# A minibinder on the loops and strands of CheW

A tryptophan sits in a loop of CheW, the purine-binding chemotaxis protein of Soehngenia longivitae, beside a stretch of largely nonpolar strands with acidic residues along one edge. An 89-residue helical minibinder was edited against this surface. All structures and binding effects described here were computed, and none was measured.

Target sequence: MVQVIVFSLNNKLFAIPTNKVSEITKSVASIKVPNAPYWVEGLINLRGNVVTLLNLSKILSIDDGLCYNSIIILNYEDDLLGLLVDNVEQVLDIKEERIQILKKEDNQNIMGIIDIDNNIINVLDIEKLIGQIENKA

Starting binder: MSEEKLAKLLSIVGKIIGEVLEKSKGNRRIFKWYFNLDKVLEDIIEKSKKDKKELKKFIDEYLDALEMLNPGFSEEIDKVKKEVKEILN

Modelled complex:
């Protein structure tokens, strides 16, 4: 069994494992920093902790989000990073065999797909995603 | 802008960035992604050849980010903002 957080971004559903997530919060305004990478939205202050806010639409090279209501805070290599998303929809407990593994060449940033009631949920390899954009930056 | 004014600007901005980074042990990616000192100083030089208003905005935004990183520098950063304003007037 794996527990995932399901969220929306531009009318598409995505999921990441909950063990990568520190917390979920409502969006707050960010402070822009000059010369930041294009996929960085800015900096936010969460109760005295400075968190880099990432624009997941730009990381995934998809159309922009619609409402950006939520931030998913990740623990990544001893850092707190925020993902700006439209809405957090639910938390699911799923059997790992239900995650349909994608071919390596079809999409490197997606671990697989979950199909629930004709809804396609794209399971992200968020650590690989962040590592790849970091190497390009 | 005169070479003397540009050198002063680079010195005070470079100094405050260095001091905040030395005293801050926060998110390592913030330092990696935003505060490459050579790049910041190069961009100040480039923008100094164009529009002083745009240059001031660029520097103020950087100073605001430094203050967020370490609020203990708030008074020193306010002093730098005033010096930048005086140099660019």
């Amino acid at each position: 069994m794996v527990q995932v957080i399901v969220f929306s971004l531009n009318n598409k559903l995505f999921a990441i494992p909950t063990n990568k997530v520190s917390e979920i919060t409502k969006s707050v305004a960010s402070i822009k920093v000059p010369n930041a990478p294009y996929w960085v939205e800015g900096l936010i202050n969460l109760r005295g902790n400075v968190v880099t806010l990432l624009n997941l639409s730009k990381i995934l090279s998809i159309d922009d989000g619609l409402c950006y209501n939520s931030i998913i805070i990740l623990n990544y290599e001893d850092d707190l990073l925020g993902l700006l998303v439209d809405n957090v929809e639910q938390v699911l407990d799923i059997k790992e065999e239900r995650i349909q593994i994608l071919k390596k060449e079809d999409n490197q940033n997606i671990m697989g797909i979950i199909d629930i009631d004709n809804n396609i949920i794209n399971v992200l390899d968020i650590e690989k995603l962040i590592g790849q954009i970091e190497n390009k930056a | 802008m005169s070479e003397e004014k540009l050198a002063k600007l680079l010195s005070i901005v470079g100094k405050i960035i260095g001091e905040v980074l030395e005293k801050s042990k926060g998110n390592r990616r913030i330092f990696k992604w935003y505060f490459n000192l050579d790049k910041v100083l190069e961009d100040i030089i480039e923008k100094s050849k164009k529009d002083k208003k745009e240059l001031k905005k660029f520097i103020d935004e950087y100073l605001d980010a430094l203050e967020m990183l370490n609020p203990g520098f708030s008074e020193e950063i306010d002093k730098v903002k005033k010096e930048v304003k005086e140099i660019l007037n």

At the start, the binder's second helix laid Trp33 against the target's Trp39 and nearby strands, while its Arg29 paired with the target's Glu77, Asp79 and Glu134. The fourth helix covered the target's loop from Ile31 to Pro34 and strand from Leu43 to Asn45. Each candidate was made from the incumbent, the best design so far, and compared with it.

## 1. D43Y/E61G

This pair was predicted to be harmful. The binder's Asp43 had hydrogen-bonded to the target's Asn35, and its Glu61 had rested against the target's Pro34. The candidate could not be placed reliably, so its contacts offered no explanation. The starting design remained the incumbent.

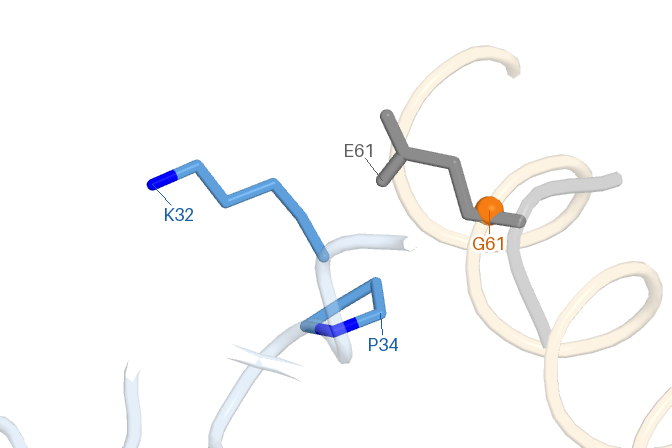
E61G near the target's Lys32 and Pro34, with the old side chain gray, the new one orange and target residues blue. The close-ups each come from a single predicted structure, whose polar contacts are dashed; the text counts only contacts that most of the models share.

## 2. Y34L/L69V

Predicted affinity increased with Y34L/L69V. In the second helix, leucine kept the tyrosine's contacts with the target's Val33, Ala36, Val40 and Leu43, a nonpolar patch that apparently needed neither ring nor hydroxyl. Val69, in the fourth helix, grazed the target's Leu43 and Val50, and the binder's Trp33 now reached the target's Ile130. Smaller side chains may have let the helices settle better. Both edits were kept, with the credit undivided.

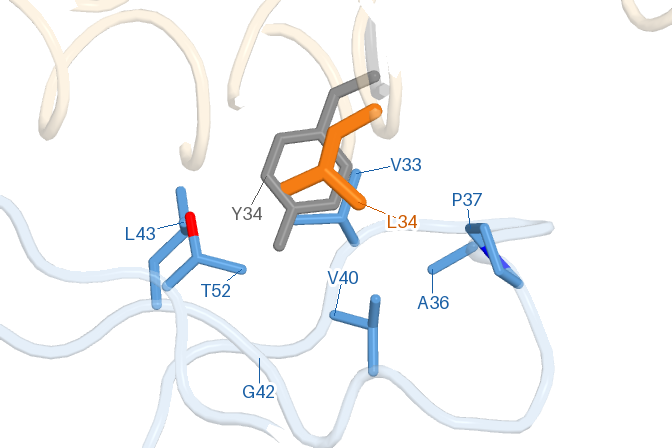
Y34L among the target's Val33, Ala36, Val40 and Leu43.

## 3. N27L/W33L

N27L/W33L was expected to reduce affinity sharply. The binder's Asn27, in a loop, had only brushed the target, whereas its Trp33 had spread across the target's Trp39, Thr52, Leu81, Ile130 and Glu134. No dependable binding mode emerged. Losing the broad indole ring was the likelier cause, and the candidate was dropped.

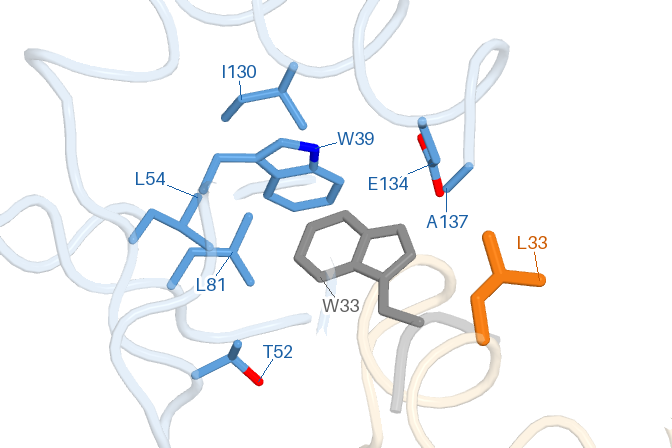
W33L laid onto the earlier design's pose, near the target's Trp39, Thr52, Leu81 and Ile130.

## 4. E61A/Y62F

These fourth-helix edits were predicted to be harmless, but brought no gain. Both new side chains still touched the target's Pro34. Phenylalanine gave up the tyrosine's hydrogen bond to that proline's backbone and its contact with the target's Val33, which suggested that neither was essential. The incumbent stayed.

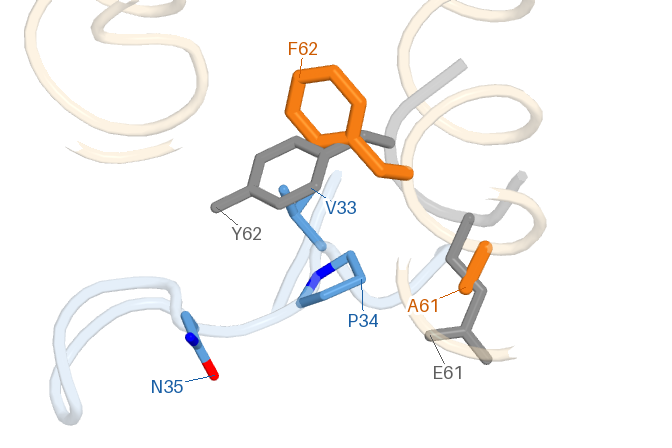
Y62F and E61A beside the target's Val33, Pro34 and Asn35.

## 5. I30A/V69T

With I30A/V69T, the modelled interaction became much weaker. The binder's Ile30 had leaned on the target's Val50, and its Val69 had lain at the fringe of Val50 and Leu43. Shortening one and giving the other a hydroxyl plausibly left this greasy patch poorly covered, but the pose was too uncertain to tell. Neither edit was retained.

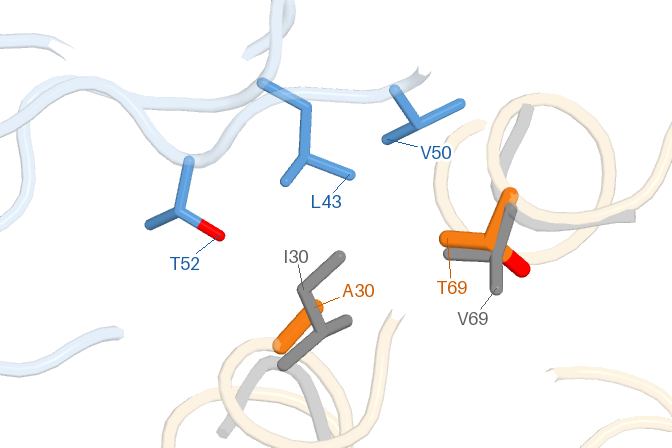
I30A and V69T near the target's Leu43, Val50 and Thr52.

## 6. Y62L/M68F

This candidate was predicted to bind far more tightly. The binder's Met68 had contacted the target's Ile31, Leu43 and Ile44, and phenylalanine extended that footprint to Asn45 and Val50. A flat, rigid ring probably covered the strands better than a flexible chain. Leu62 still touched the target's Pro34, without the tyrosine's hydrogen bond. The contacts pointed to Phe68, although the edits were not separated, and both were carried forward.

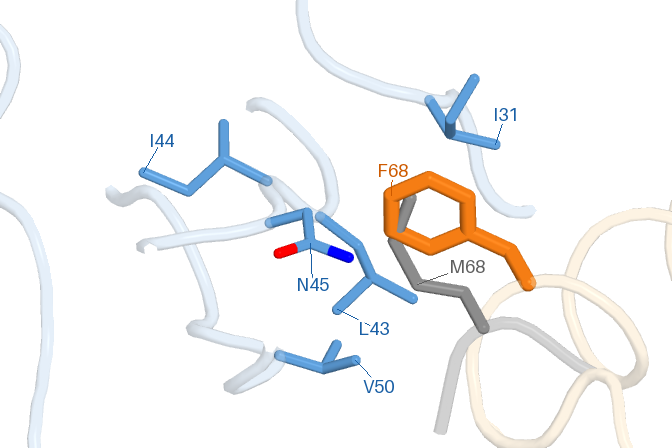
M68F against the target's Ile31, Leu43, Ile44, Asn45 and Val50.

## 7. L34I/V69L

Predicted affinity fell steeply with L34I/V69L. Isoleucine met the same target residues as the binder's Leu34, and Leu69 pressed more firmly on the target's Val50, while the binder's Leu62 lost its hold on the target's Pro34. These shifts hardly explained so large a drop. Branching close to the helix backbone at position 34, or extra bulk at 69, may have disturbed the fit. The pair was discarded.

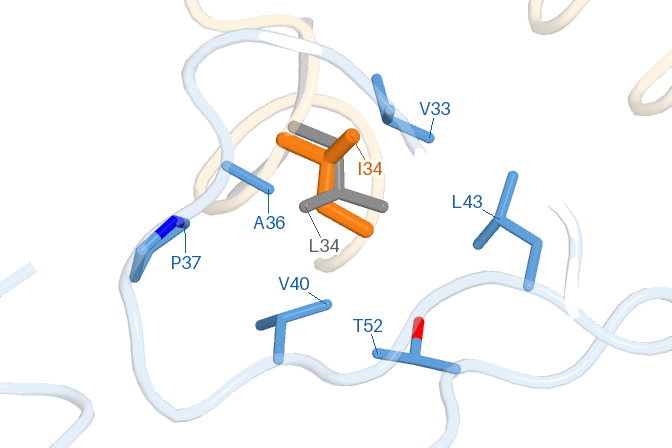
L34I facing the target's Val33, Ala36, Val40 and Leu43.

## 8. I30L/K32R

The modelled interaction was essentially unchanged by I30L/K32R. The binder's Leu30 kept the target's Leu43 but released Val50, and its Arg32 preserved the lysine's salt bridge to the target's Glu134. Each edit conserved the chemistry of its position, which presumably accounted for the tolerance. The incumbent held its place.

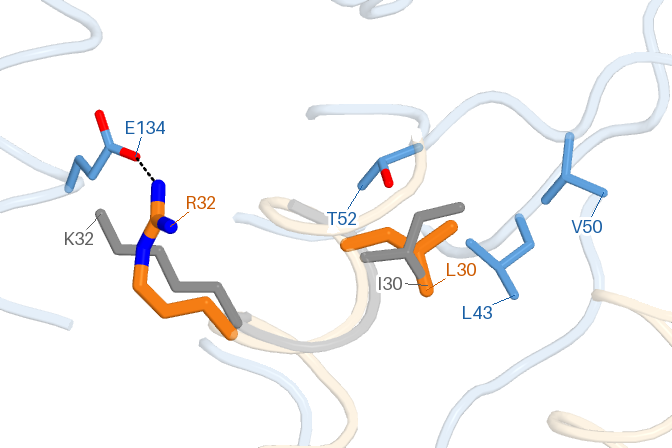
I30L and K32R with the target's Leu43, Val50, Thr52 and Glu134.

## 9. I30F/L62K

I30F/L62K was expected to reduce affinity. The binder's Phe30 left the target's Leu43 and Val50 for Tyr76, Asp79, Leu80 and Leu81. The salt bridges from binder Arg29 to target Asp79 and from binder Lys32 to target Glu134 disappeared, perhaps displaced as the ring moved toward the acidic edge. New hydrogen bonds from the binder's Asn27, and from its Lys62 to the backbone of the target's Pro34, evidently did not compensate. The candidate was set aside.

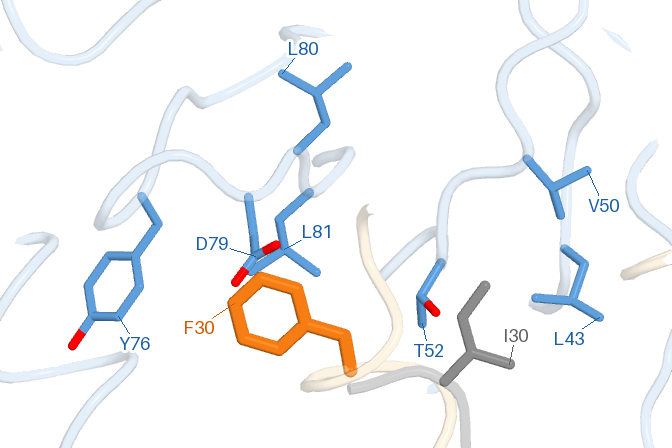
I30F with the target's Leu43, Val50, Tyr76, Asp79 and Leu81.

## 10. G18L/E61G

This combination was predicted to be helpful. Position 18, in the binder's first helix, made no lasting target contact as either residue, and both Gly61 and Leu62 now only skimmed the target's Pro34. The contacts therefore did not explain the gain. Leucine favors a helix more than glycine does and might have steadied the binder's fold. Both edits joined the incumbent.

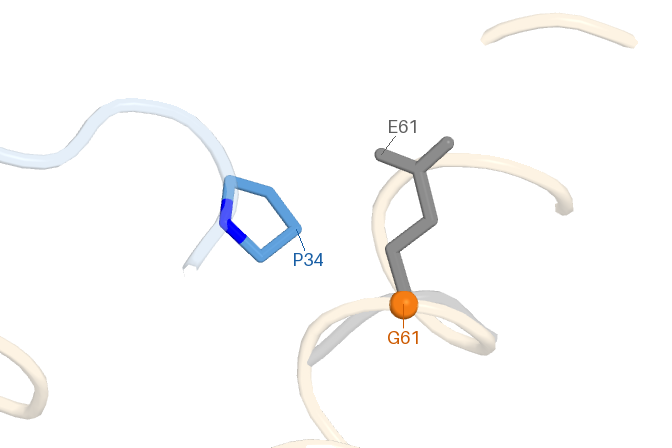
E61G next to the target's Pro34.

## 11. R29Q/D43I

The R29Q/D43I candidate was predicted to bind more weakly. The binder's Gln29 hydrogen-bonded to the target's Glu77 and Asp79, but the arginine's salt bridges to those residues and Glu134 were gone. Ile43, in the third helix, traded a hydrogen bond to the target's Asn35 for simple packing. Removing a positive charge from an acidic cluster seemed the larger cost. Neither edit was kept.

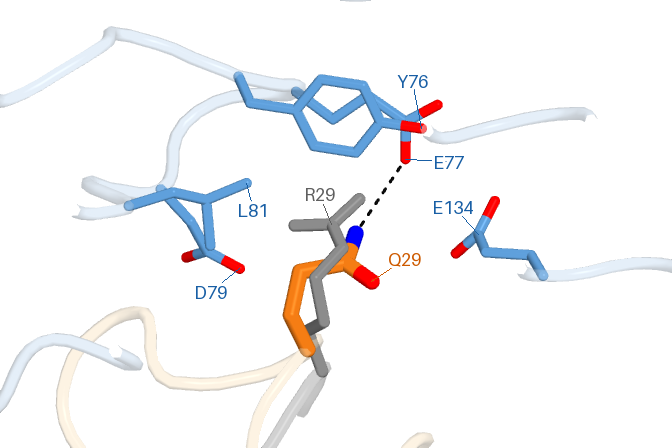
R29Q among the target's Tyr76, Glu77, Asp79 and Glu134.

## 12. D43Y/L62Y

Predicted affinity decreased with D43Y/L62Y. The binder's Tyr43 lay against the target's Asn35 without the aspartate's hydrogen bond. The restored Tyr62 touched the target's Val33 and Pro34, but did not recover its original backbone hydrogen bond. More contact with this loop thus gave no net benefit, and the incumbent stood.

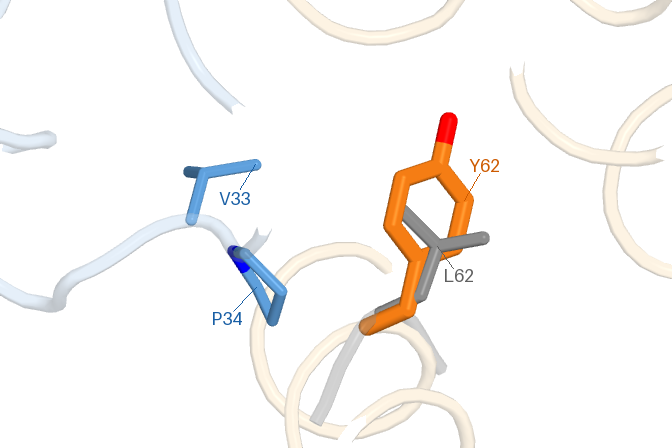
L62Y beside the target's Val33 and Pro34.

## 13. D43Y/V80I

D43Y/V80I left predicted affinity about where it was. The binder's Tyr43 again rested on the target's Asn35, while position 80, in the fifth helix, had no persistent target contact. Unless the edits cancelled, the hydrogen bond to Asn35 was dispensable here, making Tyr62 the likelier liability in the previous candidate. Nothing was carried forward.

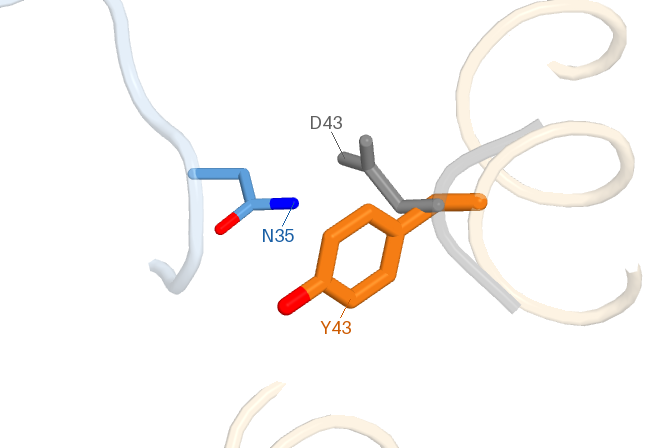
D43Y at the target's Asn35.

## 14. W33L/D43Y

This pair was predicted to be very harmful. The binder's Leu33 touched the target's Pro37, Trp39 and Ala137, but lost the tryptophan's reach to Thr52, Leu54, Leu81, Ile130 and Glu134. The binder's Arg29 also lost its salt bridge to the target's Asp79, and Tyr43 scarcely reached the target's Asn35. Since D43Y had just been tolerated, the result implicated W33L, with leucine apparently too small to fill the site. The candidate was rejected.

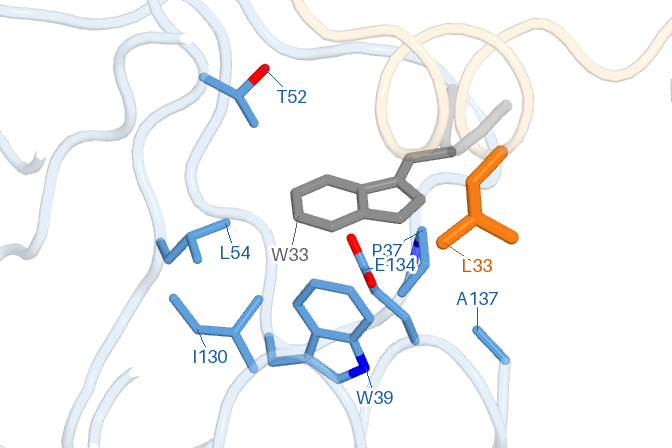
W33L with the target's Pro37, Trp39, Thr52, Leu54 and Ile130.

## 15. D43Y/F68V

The modelled interaction weakened greatly with D43Y/F68V. The binder's Val68 retained only the target's Ile31, letting go of Leu43, Ile44, Asn45 and Val50, while Tyr43 sat on the target's Asn35 as it had when tolerated. Nonpolar character alone seemed insufficient at position 68 without the size to span the strands. The incumbent was retained.

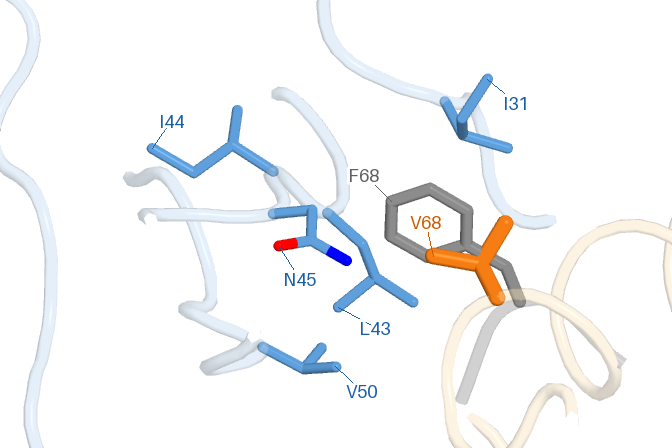
F68V opposite the target's Ile31, Leu43, Ile44, Asn45 and Val50.

## 16. F58T/F68V

F58T/F68V was expected to reduce affinity severely. The binder's Val68 again reached only the target's Ile31. Thr58, also in the fourth helix, kept the target's Pro34 but lost Asn35. The repeated drop strengthened the case for Phe68 and left the cost of F58T unresolved. These edits were dropped too.

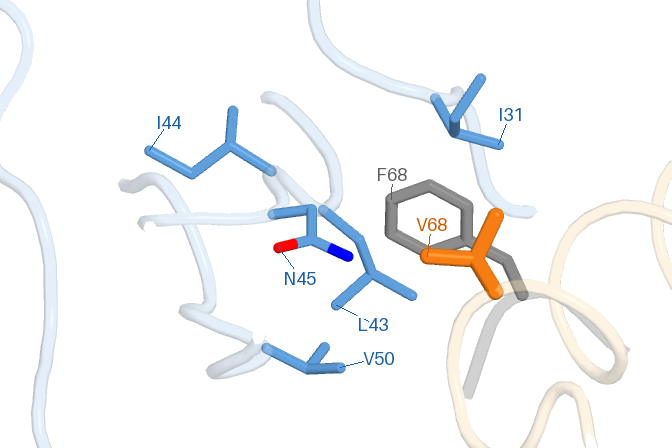
F68V near the target's Ile31 and the strand residues Leu43, Ile44, Asn45 and Val50.

## The resulting design

Candidate 10 was the best overall, carrying G18L/Y34L/E61G/Y62L/M68F/L69V. It had a confidently modelled interface and was predicted to bind far more tightly than the starting design.

Final binder: MSEEKLAKLLSIVGKIILEVLEKSKGNRRIFKWLFNLDKVLEDIIEKSKKDKKELKKFIDGLLDALEFVNPGFSEEIDKVKKEVKEILN

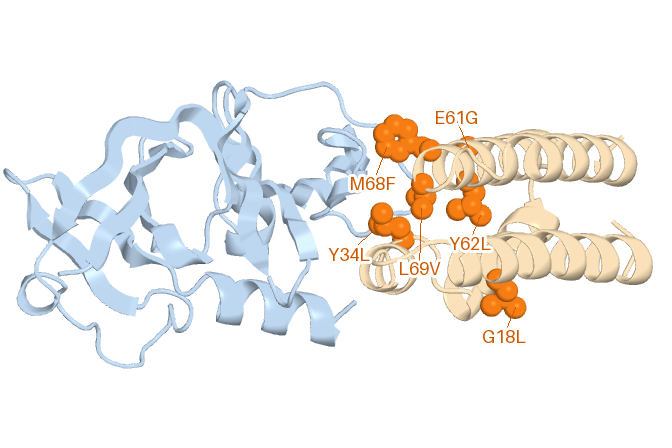
The final complex, with the target pale blue, the binder pale orange and side chains that differ from the start as orange spheres.

## What this target asks of a binder

The predictions favored two aromatic anchors on the binder: tryptophan at 33, between the target's Trp39 and Leu81, and phenylalanine at 68, across the target's Ile31, Leu43 and Val50. Between them, they favored aliphatic side chains of closely matched size, with isoleucine or leucine at 30, leucine at 34 and valine at 69. The target's acidic edge appeared to suit arginine at binder position 29 and either lysine or arginine at 32.

Along the target's Pro34 and Asn35, hydrogen bonds seemed to matter less. The best design kept Phe58 there, with leucine at 62 and glycine at 61. Because edits came in pairs, these single-position preferences remained inferences. The predictions chiefly argued against shrinking either anchor, neutralizing Arg29, putting alanine or phenylalanine at 30, or assuming that similar nonpolar residues were interchangeable at 34 and 69.